# Designing a minibinder for a Lactobacillaceae flavodoxin-like protein

Target sequence: MLKVVGLSGSVAGSQTITTMREVEKEIGRTYGTEVNFKMLDLRDYQLQASDGRDFHEYDGDTYQVATTLAAADAIIVGTPIFQGSIPGALKNVFDLLPEDGFRGKVIGTVVNAGSPRFFLAAEYQLKPVLTAMKAEVISNCAFVEAREIYRTEIIEDATKHRIDKVARQTVALAQFLQQQES

Starting binder: MRRLIGTREFIEKMLDYAKRESDPDDEEVQELMRRIREALNRDLLEEAAALAIQLLELVRERKAER

Here is the predicted structure of the unmutated complex.
Amino acid sequence: MLKVVGLSGSVAGSQTITTMREVEKEIGRTYGTEVNFKMLDLRDYQLQASDGRDFHEYDGDTYQVATTLAAADAIIVGTPIFQGSIPGALKNVFDLLPEDGFRGKVIGTVVNAGSPRFFLAAEYQLKPVLTAMKAEVISNCAFVEAREIYRTEIIEDATKHRIDKVARQTVALAQFLQQQES
Amino acid sequence: MRRLIGTREFIEKMLDYAKRESDPDDEEVQELMRRIREALNRDLLEEAAALAIQLLELVRERKAER
Repeated sequence: MLKVVGLSGSVAGSQTITTMREVEKEIGRTYGTEVNFKMLDLRDYQLQASDGRDFHEYDGDTYQVATTLAAADAIIVGTPIFQGSIPGALKNVFDLLPEDGFRGKVIGTVVNAGSPRFFLAAEYQLKPVLTAMKAEVISNCAFVEAREIYRTEIIEDATKHRIDKVARQTVALAQFLQQQES
Repeated sequence: MRRLIGTREFIEKMLDYAKRESDPDDEEVQELMRRIREALNRDLLEEAAALAIQLLELVRERKAER
């Protein structure tokens, strides 16, 4: 059974978790019981700032989040854009893991932004971190503008399709990699 | 192995899988495989890998329909 984690990287608001609920919905619809899906919504956790220790030396929420990510076969990372980049809280999650902590993992990305000027944020602010940590990063990223979400609902089918494609491609590659292991 | 997905060897494994698991008369699958081989012939490994991931998704969809 493939372990998939949805990492909702915002500590505020509902835009990112709304996008990530579409990821969860699509994975459940397409893959069913082939996938064990777990949502990590950073709004629900109180994380310590990384001080360079091995993540097994932390406890509480910090240990739980780090170990859940470390155990995943695939991750879909959803993030808002704060001050032109990913949130500090999300970067801290990555800092808790070893420098190659995503080796062997497939990672897809989704970005929530209030302005189209941040269209390339994933390419410059997120994917380089994931690649440096040795992830196999899906090249397709879903960019979701605030106006494409009303309250807690994605209002256009085209927006859902872009999110769904990232989710399906991430899981498809992760399943293939798992099948190649002996 | 540092970069697994973007190697010719790994892309060929995805092509071999698709060949085994799909209908040889499925035009959409065959066209995607053709595009992947063209990208490989041009040494465009990043493009070939992205297309091969699309191929995995398509093959799964076809198997679900059978």

All structures and binding outcomes here are computed, not measured.

## Candidate 1

Q: Binder Leu4 makes a backbone hydrogen bond to target Glu136, and Met14 rests on target Phe176. Arg60 meets the target's Tyr31, Glu34 and Thr30 backbone. Where do Leu4→Tyr, Met14→Ile and Arg60→Phe stand against the incumbent, the best design so far?

A: Behind it in predicted binding. The binder shifts, Tyr4 only grazes the target, and Phe60 moves to target Ala172, Leu173 and Phe176. Losing the arginine's salt bridge and hydrogen bond may contribute.

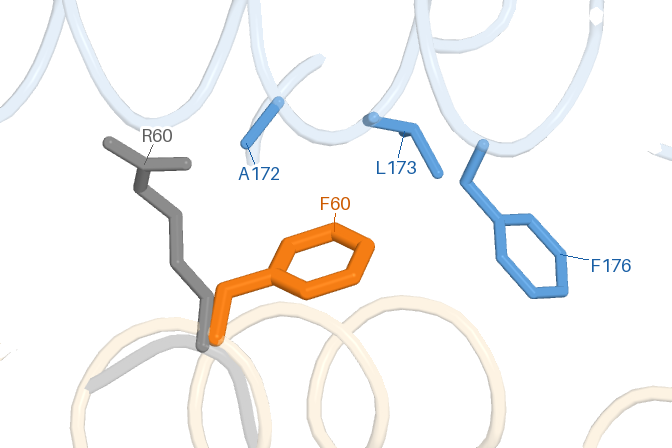
Arg60→Phe near target Ala172, Leu173 and Phe176, with the old binder overlaid on the new pose, the old side chain gray, the new orange and target residues blue. The close-ups each come from a single predicted structure, whose polar contacts are dashed; the text follows the consensus of the predictions, so the two can differ.

## Candidate 2

Q: Binder Phe10 lies against target Phe176 and Leu177, while Leu4 and Arg60 supply hydrogen bonds. How does affinity change with Leu4→Phe, Phe10→Val and Arg60→Ile?

A: Predicted affinity falls sharply, and no reliable pose emerges. Valine may be too short for that hydrophobic patch, and isoleucine cannot form a salt bridge.

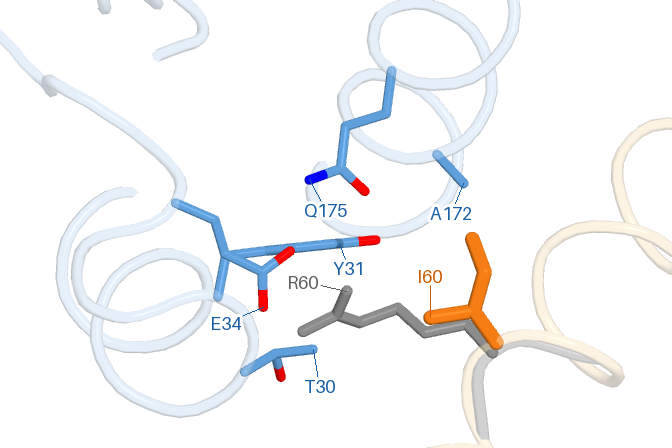
Arg60→Ile, overlaid on the earlier pose, near target Thr30, Tyr31 and Glu34.

## Candidate 3

Q: Binder Arg2 brushes target Arg103 and Glu136, while Met14 and Tyr17 both contact target Phe176. Do Arg2→Glu, Met14→Tyr and Tyr17→Arg bring stronger binding?

A: No, predicted binding weakens greatly, and the binder's placement becomes uncertain. Added bulk and charge around the Phe176 ring may be responsible.

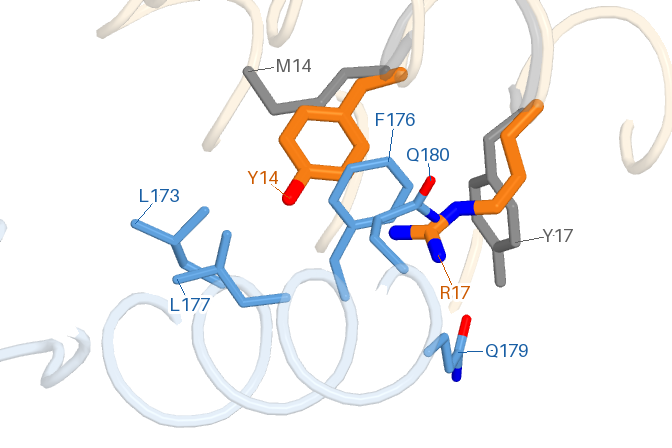
Met14→Tyr and Tyr17→Arg, overlaid on the earlier pose, around target Phe176.

## Candidate 4

Q: Binder Leu56 nestles among target Ala172, Leu173 and Phe176. Lys13 skims target Phe176 and Gln180, and Leu4 bonds to Glu136. Where do Leu4→Ile, Lys13→Asp and Leu56→Ile place the design?

A: Far behind the incumbent in predicted binding, without a dependable pose. Isoleucine branches nearer the backbone than leucine and may fit poorly at 56, though any of the substitutions could be to blame.

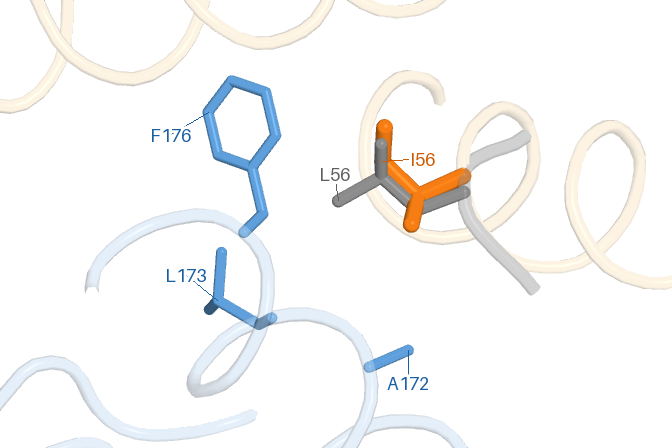
Leu56→Ile beside target Ala172, Leu173 and Phe176.

## Candidate 5

Q: Binder Met1 grazes target Arg103, Ile5 contacts target Glu136, Leu173 and Leu177, and Met14 meets Phe176. What happens to affinity with Met1→Ser, Ile5→Val and Met14→Ile?

A: Predicted affinity holds roughly steady, so the starting design stays. Ser1 makes no lasting contact and Val5 loses Leu177, but Ile14 still reaches Phe176. These smaller side chains apparently preserve enough packing.

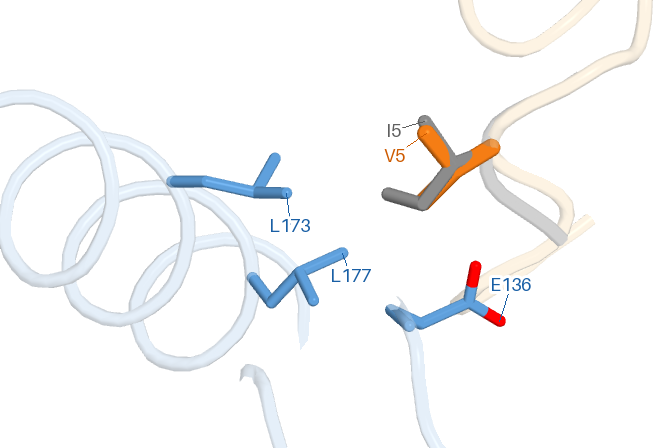
Ile5→Val beside target Glu136, Leu173 and Leu177.

## Candidate 6

Q: Binder Ile53 leans on target Gln169 and Leu173, and Met14 on Phe176. Do Met14→Ile and Ile53→Thr strengthen binding?

A: No, predicted binding weakens. Ile14 keeps its partner, but Thr53 touches only Gln169. The smaller, more polar threonine probably leaves target Leu173 less well covered.

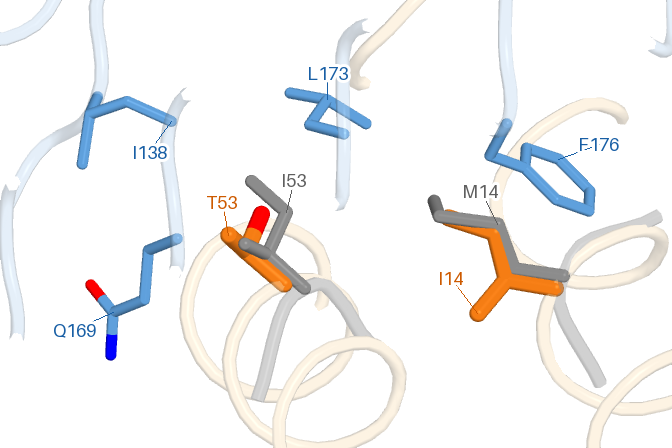
Ile53→Thr and Met14→Ile with target Gln169, Leu173 and Phe176.

## Candidate 7

Q: Binder Leu4 holds target Glu136 through the backbone, while Gly6 and Glu12 have no stable contacts. Where do Leu4→Tyr, Gly6→Phe and Glu12→Gln leave the design?

A: Far ahead in predicted binding, making it the new incumbent. Tyr4 keeps the backbone bond, lies along target Thr131, Lys134 and Ala135, and hydrogen-bonds to the Thr131 backbone. Phe6 covers target Glu136 and Leu173, while Gln12 stays uninvolved.

Nearby, binder Met1 reaches target Lys127, and Arg3 gains a salt bridge to Glu136 and a hydrogen bond to the Val137 backbone. The rings plausibly anchor the binder's N-terminal loop together, since Tyr4 did not settle this way in candidate 1.

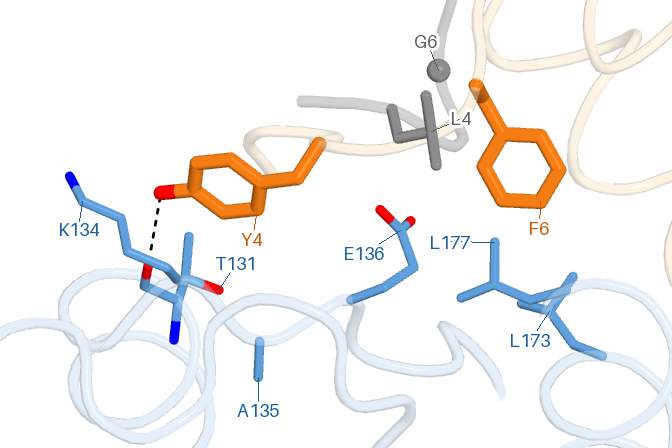
Leu4→Tyr and Gly6→Phe with target Thr131, Lys134, Ala135, Glu136 and Leu173.

## Candidate 8

Q: Binder Phe6 covers target Glu136 and Leu173, and Phe10 spans Leu173, Phe176 and Leu177. How does affinity respond to Phe6→Ser and Phe10→Leu?

A: Predicted affinity falls. Ser6 disengages, Leu10 retains only Phe176, and the binder shifts, losing Arg3's salt bridge. Large rings seem better suited to this hydrophobic surface.

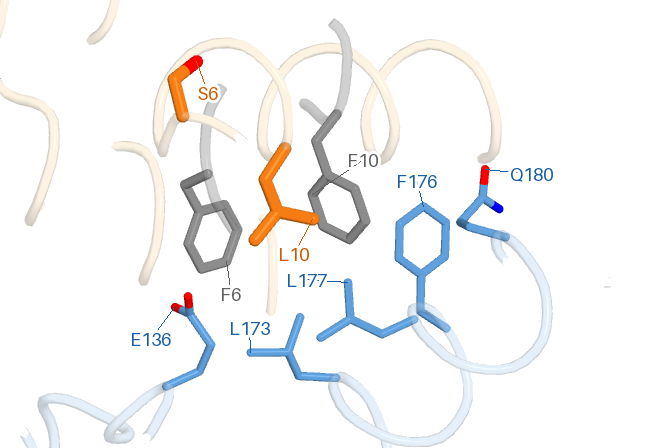
Phe10→Leu and Phe6→Ser with target Glu136, Leu173, Phe176 and Leu177.

## Candidate 9

Q: Ala50, in the binder's third helix, has no consistent target contact. Does Ala50→Asp bring stronger binding?

A: Yes, stronger binding is predicted, and the substitution is kept. Asp50 hydrogen-bonds to target Ser139, and binder Glu57 gains packing against target Arg168. The carboxylate probably helps by pairing with a serine that alanine's methyl group cannot bond to.

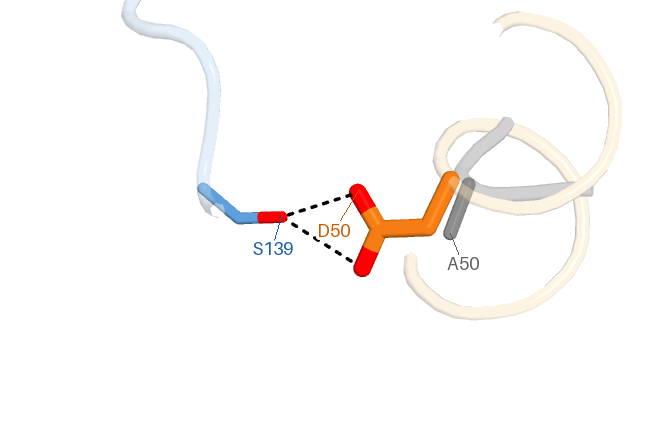
Ala50→Asp beside target Ser139.

## Candidate 10

Q: Binder Ile53 now contacts target Ile138, Gln169 and Leu173, and Met14 still meets Phe176. Where do Met14→Ile and Ile53→Thr stand against this incumbent?

A: Ahead in predicted binding, and both carry forward. Ile14 stays on Phe176, joined by binder Lys13. Thr53 keeps only Gln169, and Arg3 loses its bond to target Val137.

The same pair hurt in candidate 6, and the contacts do not fully explain the reversal. Perhaps, with Phe6 and Phe10 now covering Leu173, position 53 can afford to be polar.

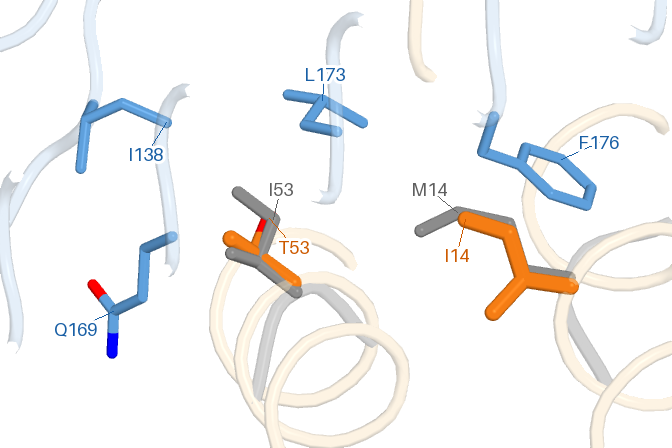
Ile53→Thr and Met14→Ile with target Ile138, Gln169, Leu173 and Phe176.

## Candidate 11

Q: Binder Met1 touches target Lys127 and Thr131, Arg3 pairs with Glu136, and Tyr4 lies along Thr131, Lys134 and Ala135. What do Met1→Ser, Arg3→Asn and Tyr4→Asp do to affinity?

A: Predicted affinity drops steeply. Ser1 and Asp4 detach, Asn3 hardly reaches the target, and binder Ile5 loses its backbone bond to Glu136. Arg2 takes over the salt bridge, but short polar side chains apparently cannot hold this loop down.

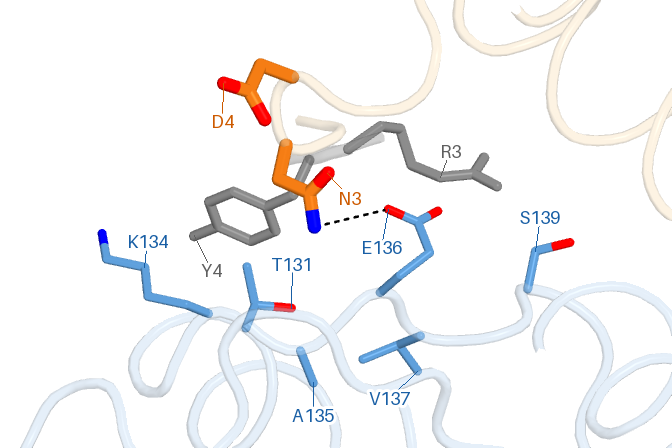
Arg3→Asn and Tyr4→Asp near target Thr131, Lys134, Ala135 and Glu136.

## Candidate 12

Q: Binder Arg2 sits near target Lys134, another positive charge, and Glu61 has no persistent contact. Do Arg2→Asp and Glu61→Gln strengthen binding?

A: No, predicted binding is much weaker. Asp2 merely brushes target Thr131, Gln61 remains uninvolved, and binder Met1 loses target Lys127. No salt bridge replaces the apparent repulsion, but these changes hardly explain so large a loss.

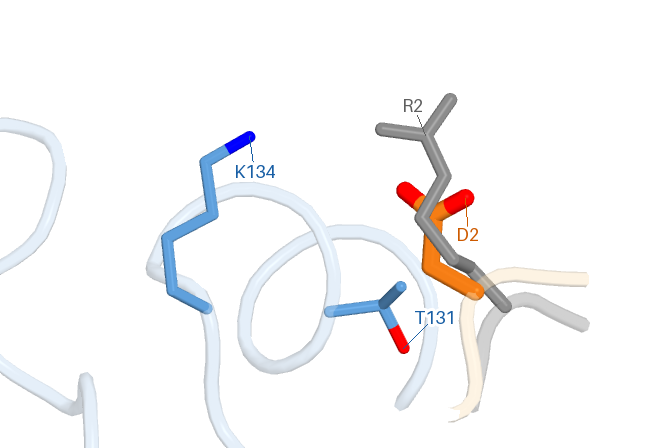
Arg2→Asp near target Thr131 and Lys134.

## Candidate 13

Q: Binder Lys13 rests against target Phe176. Where does Lys13→Leu stand relative to the incumbent?

A: Far behind in predicted binding, with no trustworthy pose to show why. Leucine might seem a natural partner for a ring, but lysine's flexible chain and charged tip may better suit the edge of the patch.

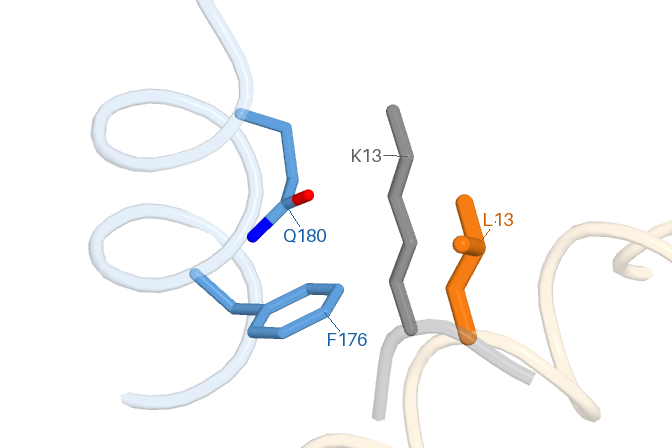
Lys13→Leu near target Phe176 and Gln180.

## Candidate 14

Q: Binder Tyr4 grips the target from Thr131 to Glu136, Asp50 bonds to Ser139, and Thr53 touches Gln169. How does affinity change with Tyr4→Leu, Asp50→Ala and Thr53→Ile?

A: Predicted affinity falls a long way. Leu4 holds only Glu136, Ala50 cannot hydrogen-bond to Ser139, and Ile53 gains no new partner. Phe6 is still present, so it apparently cannot sustain the earlier gains without these residues.

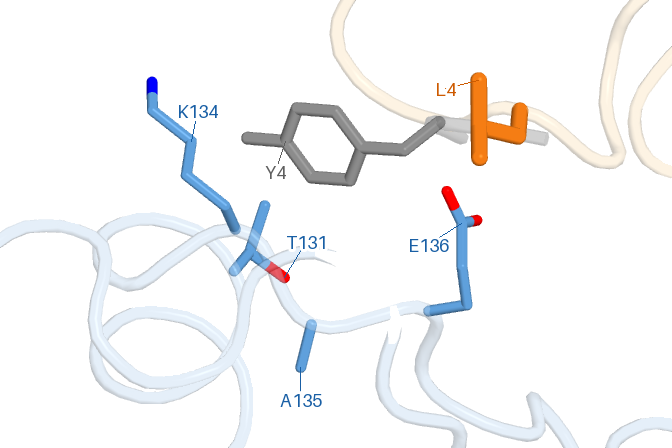
Tyr4→Leu near target Thr131, Lys134, Ala135 and Glu136.

## Candidate 15

Q: Binder Glu57 forms salt bridges with target Lys165 and Arg168 and a hydrogen bond with Gln169. Arg2 neighbors target Lys134, and Tyr4 bonds to Thr131 and Glu136. Do Arg2→Gln, Tyr4→Leu and Glu57→Asp bring stronger binding?

A: No, predicted binding weakens greatly. Asp57 keeps only Arg168, probably because it is shorter. Leu4 loses Thr131, which Gln2 only skims, and binder Arg60 loses its bond to target Thr30.

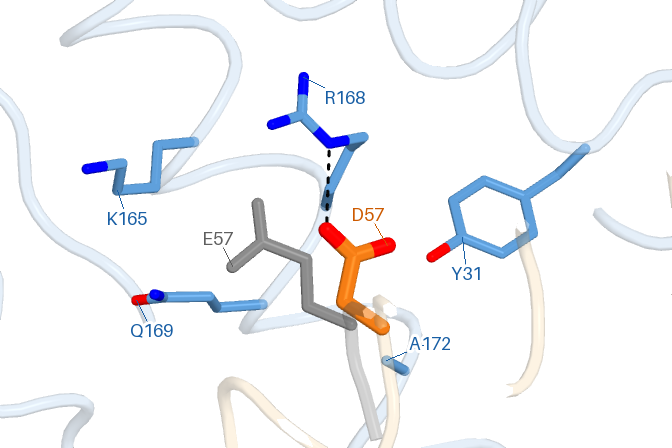
Glu57→Asp near target Lys165, Arg168 and Gln169.

## What this target wants

Candidate 10 is the best design, with a confidently modelled interface and far better predicted binding than the start. It carries Leu4→Tyr, Gly6→Phe, Glu12→Gln, Met14→Ile, Ala50→Asp and Ile53→Thr.

Final binder: MRRYIFTREFIQKILDYAKRESDPDDEEVQELMRRIREALNRDLLEEAADLATQLLELVRERKAER

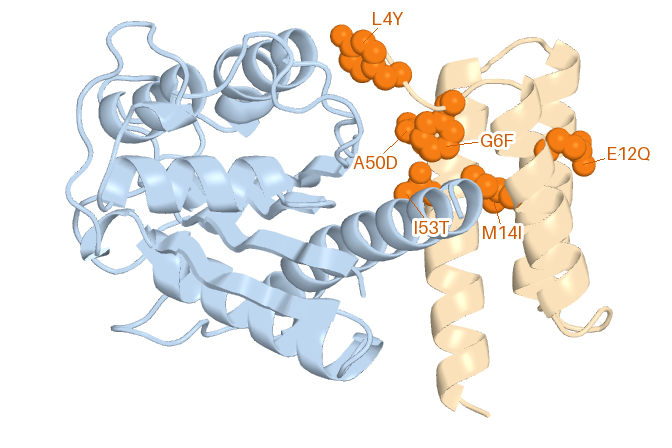
The final complex, with the target pale blue, the binder pale orange and side chains that differ from the start as orange spheres.

The predictions favor an N-terminal binder loop anchored along target Thr131 to Glu136, with tyrosine at 4, arginine at 3 and backbone hydrogen bonds from 4 and 5. They also favor hydrophobic cover for target Leu173, Phe176 and Leu177, supplied by binder Ile5, Phe6, Phe10, Ile14, Tyr17 and Leu56, with Lys13 alongside.

Around that patch, they favor polar partners: binder Asp50 for target Ser139, the long Glu57 for Lys165, Arg168 and Gln169, and Arg60 for Thr30 and Glu34. Threonine at 53 is favored only in the later background, alongside Ile14.

They disfavor leucine at 13, shrinking the aromatic anchors, shortening Glu57, and replacing Arg2 or Arg60. Only the substitutions Ala50→Asp and Lys13→Leu were tested alone, so the other preferences are inferred from combinations.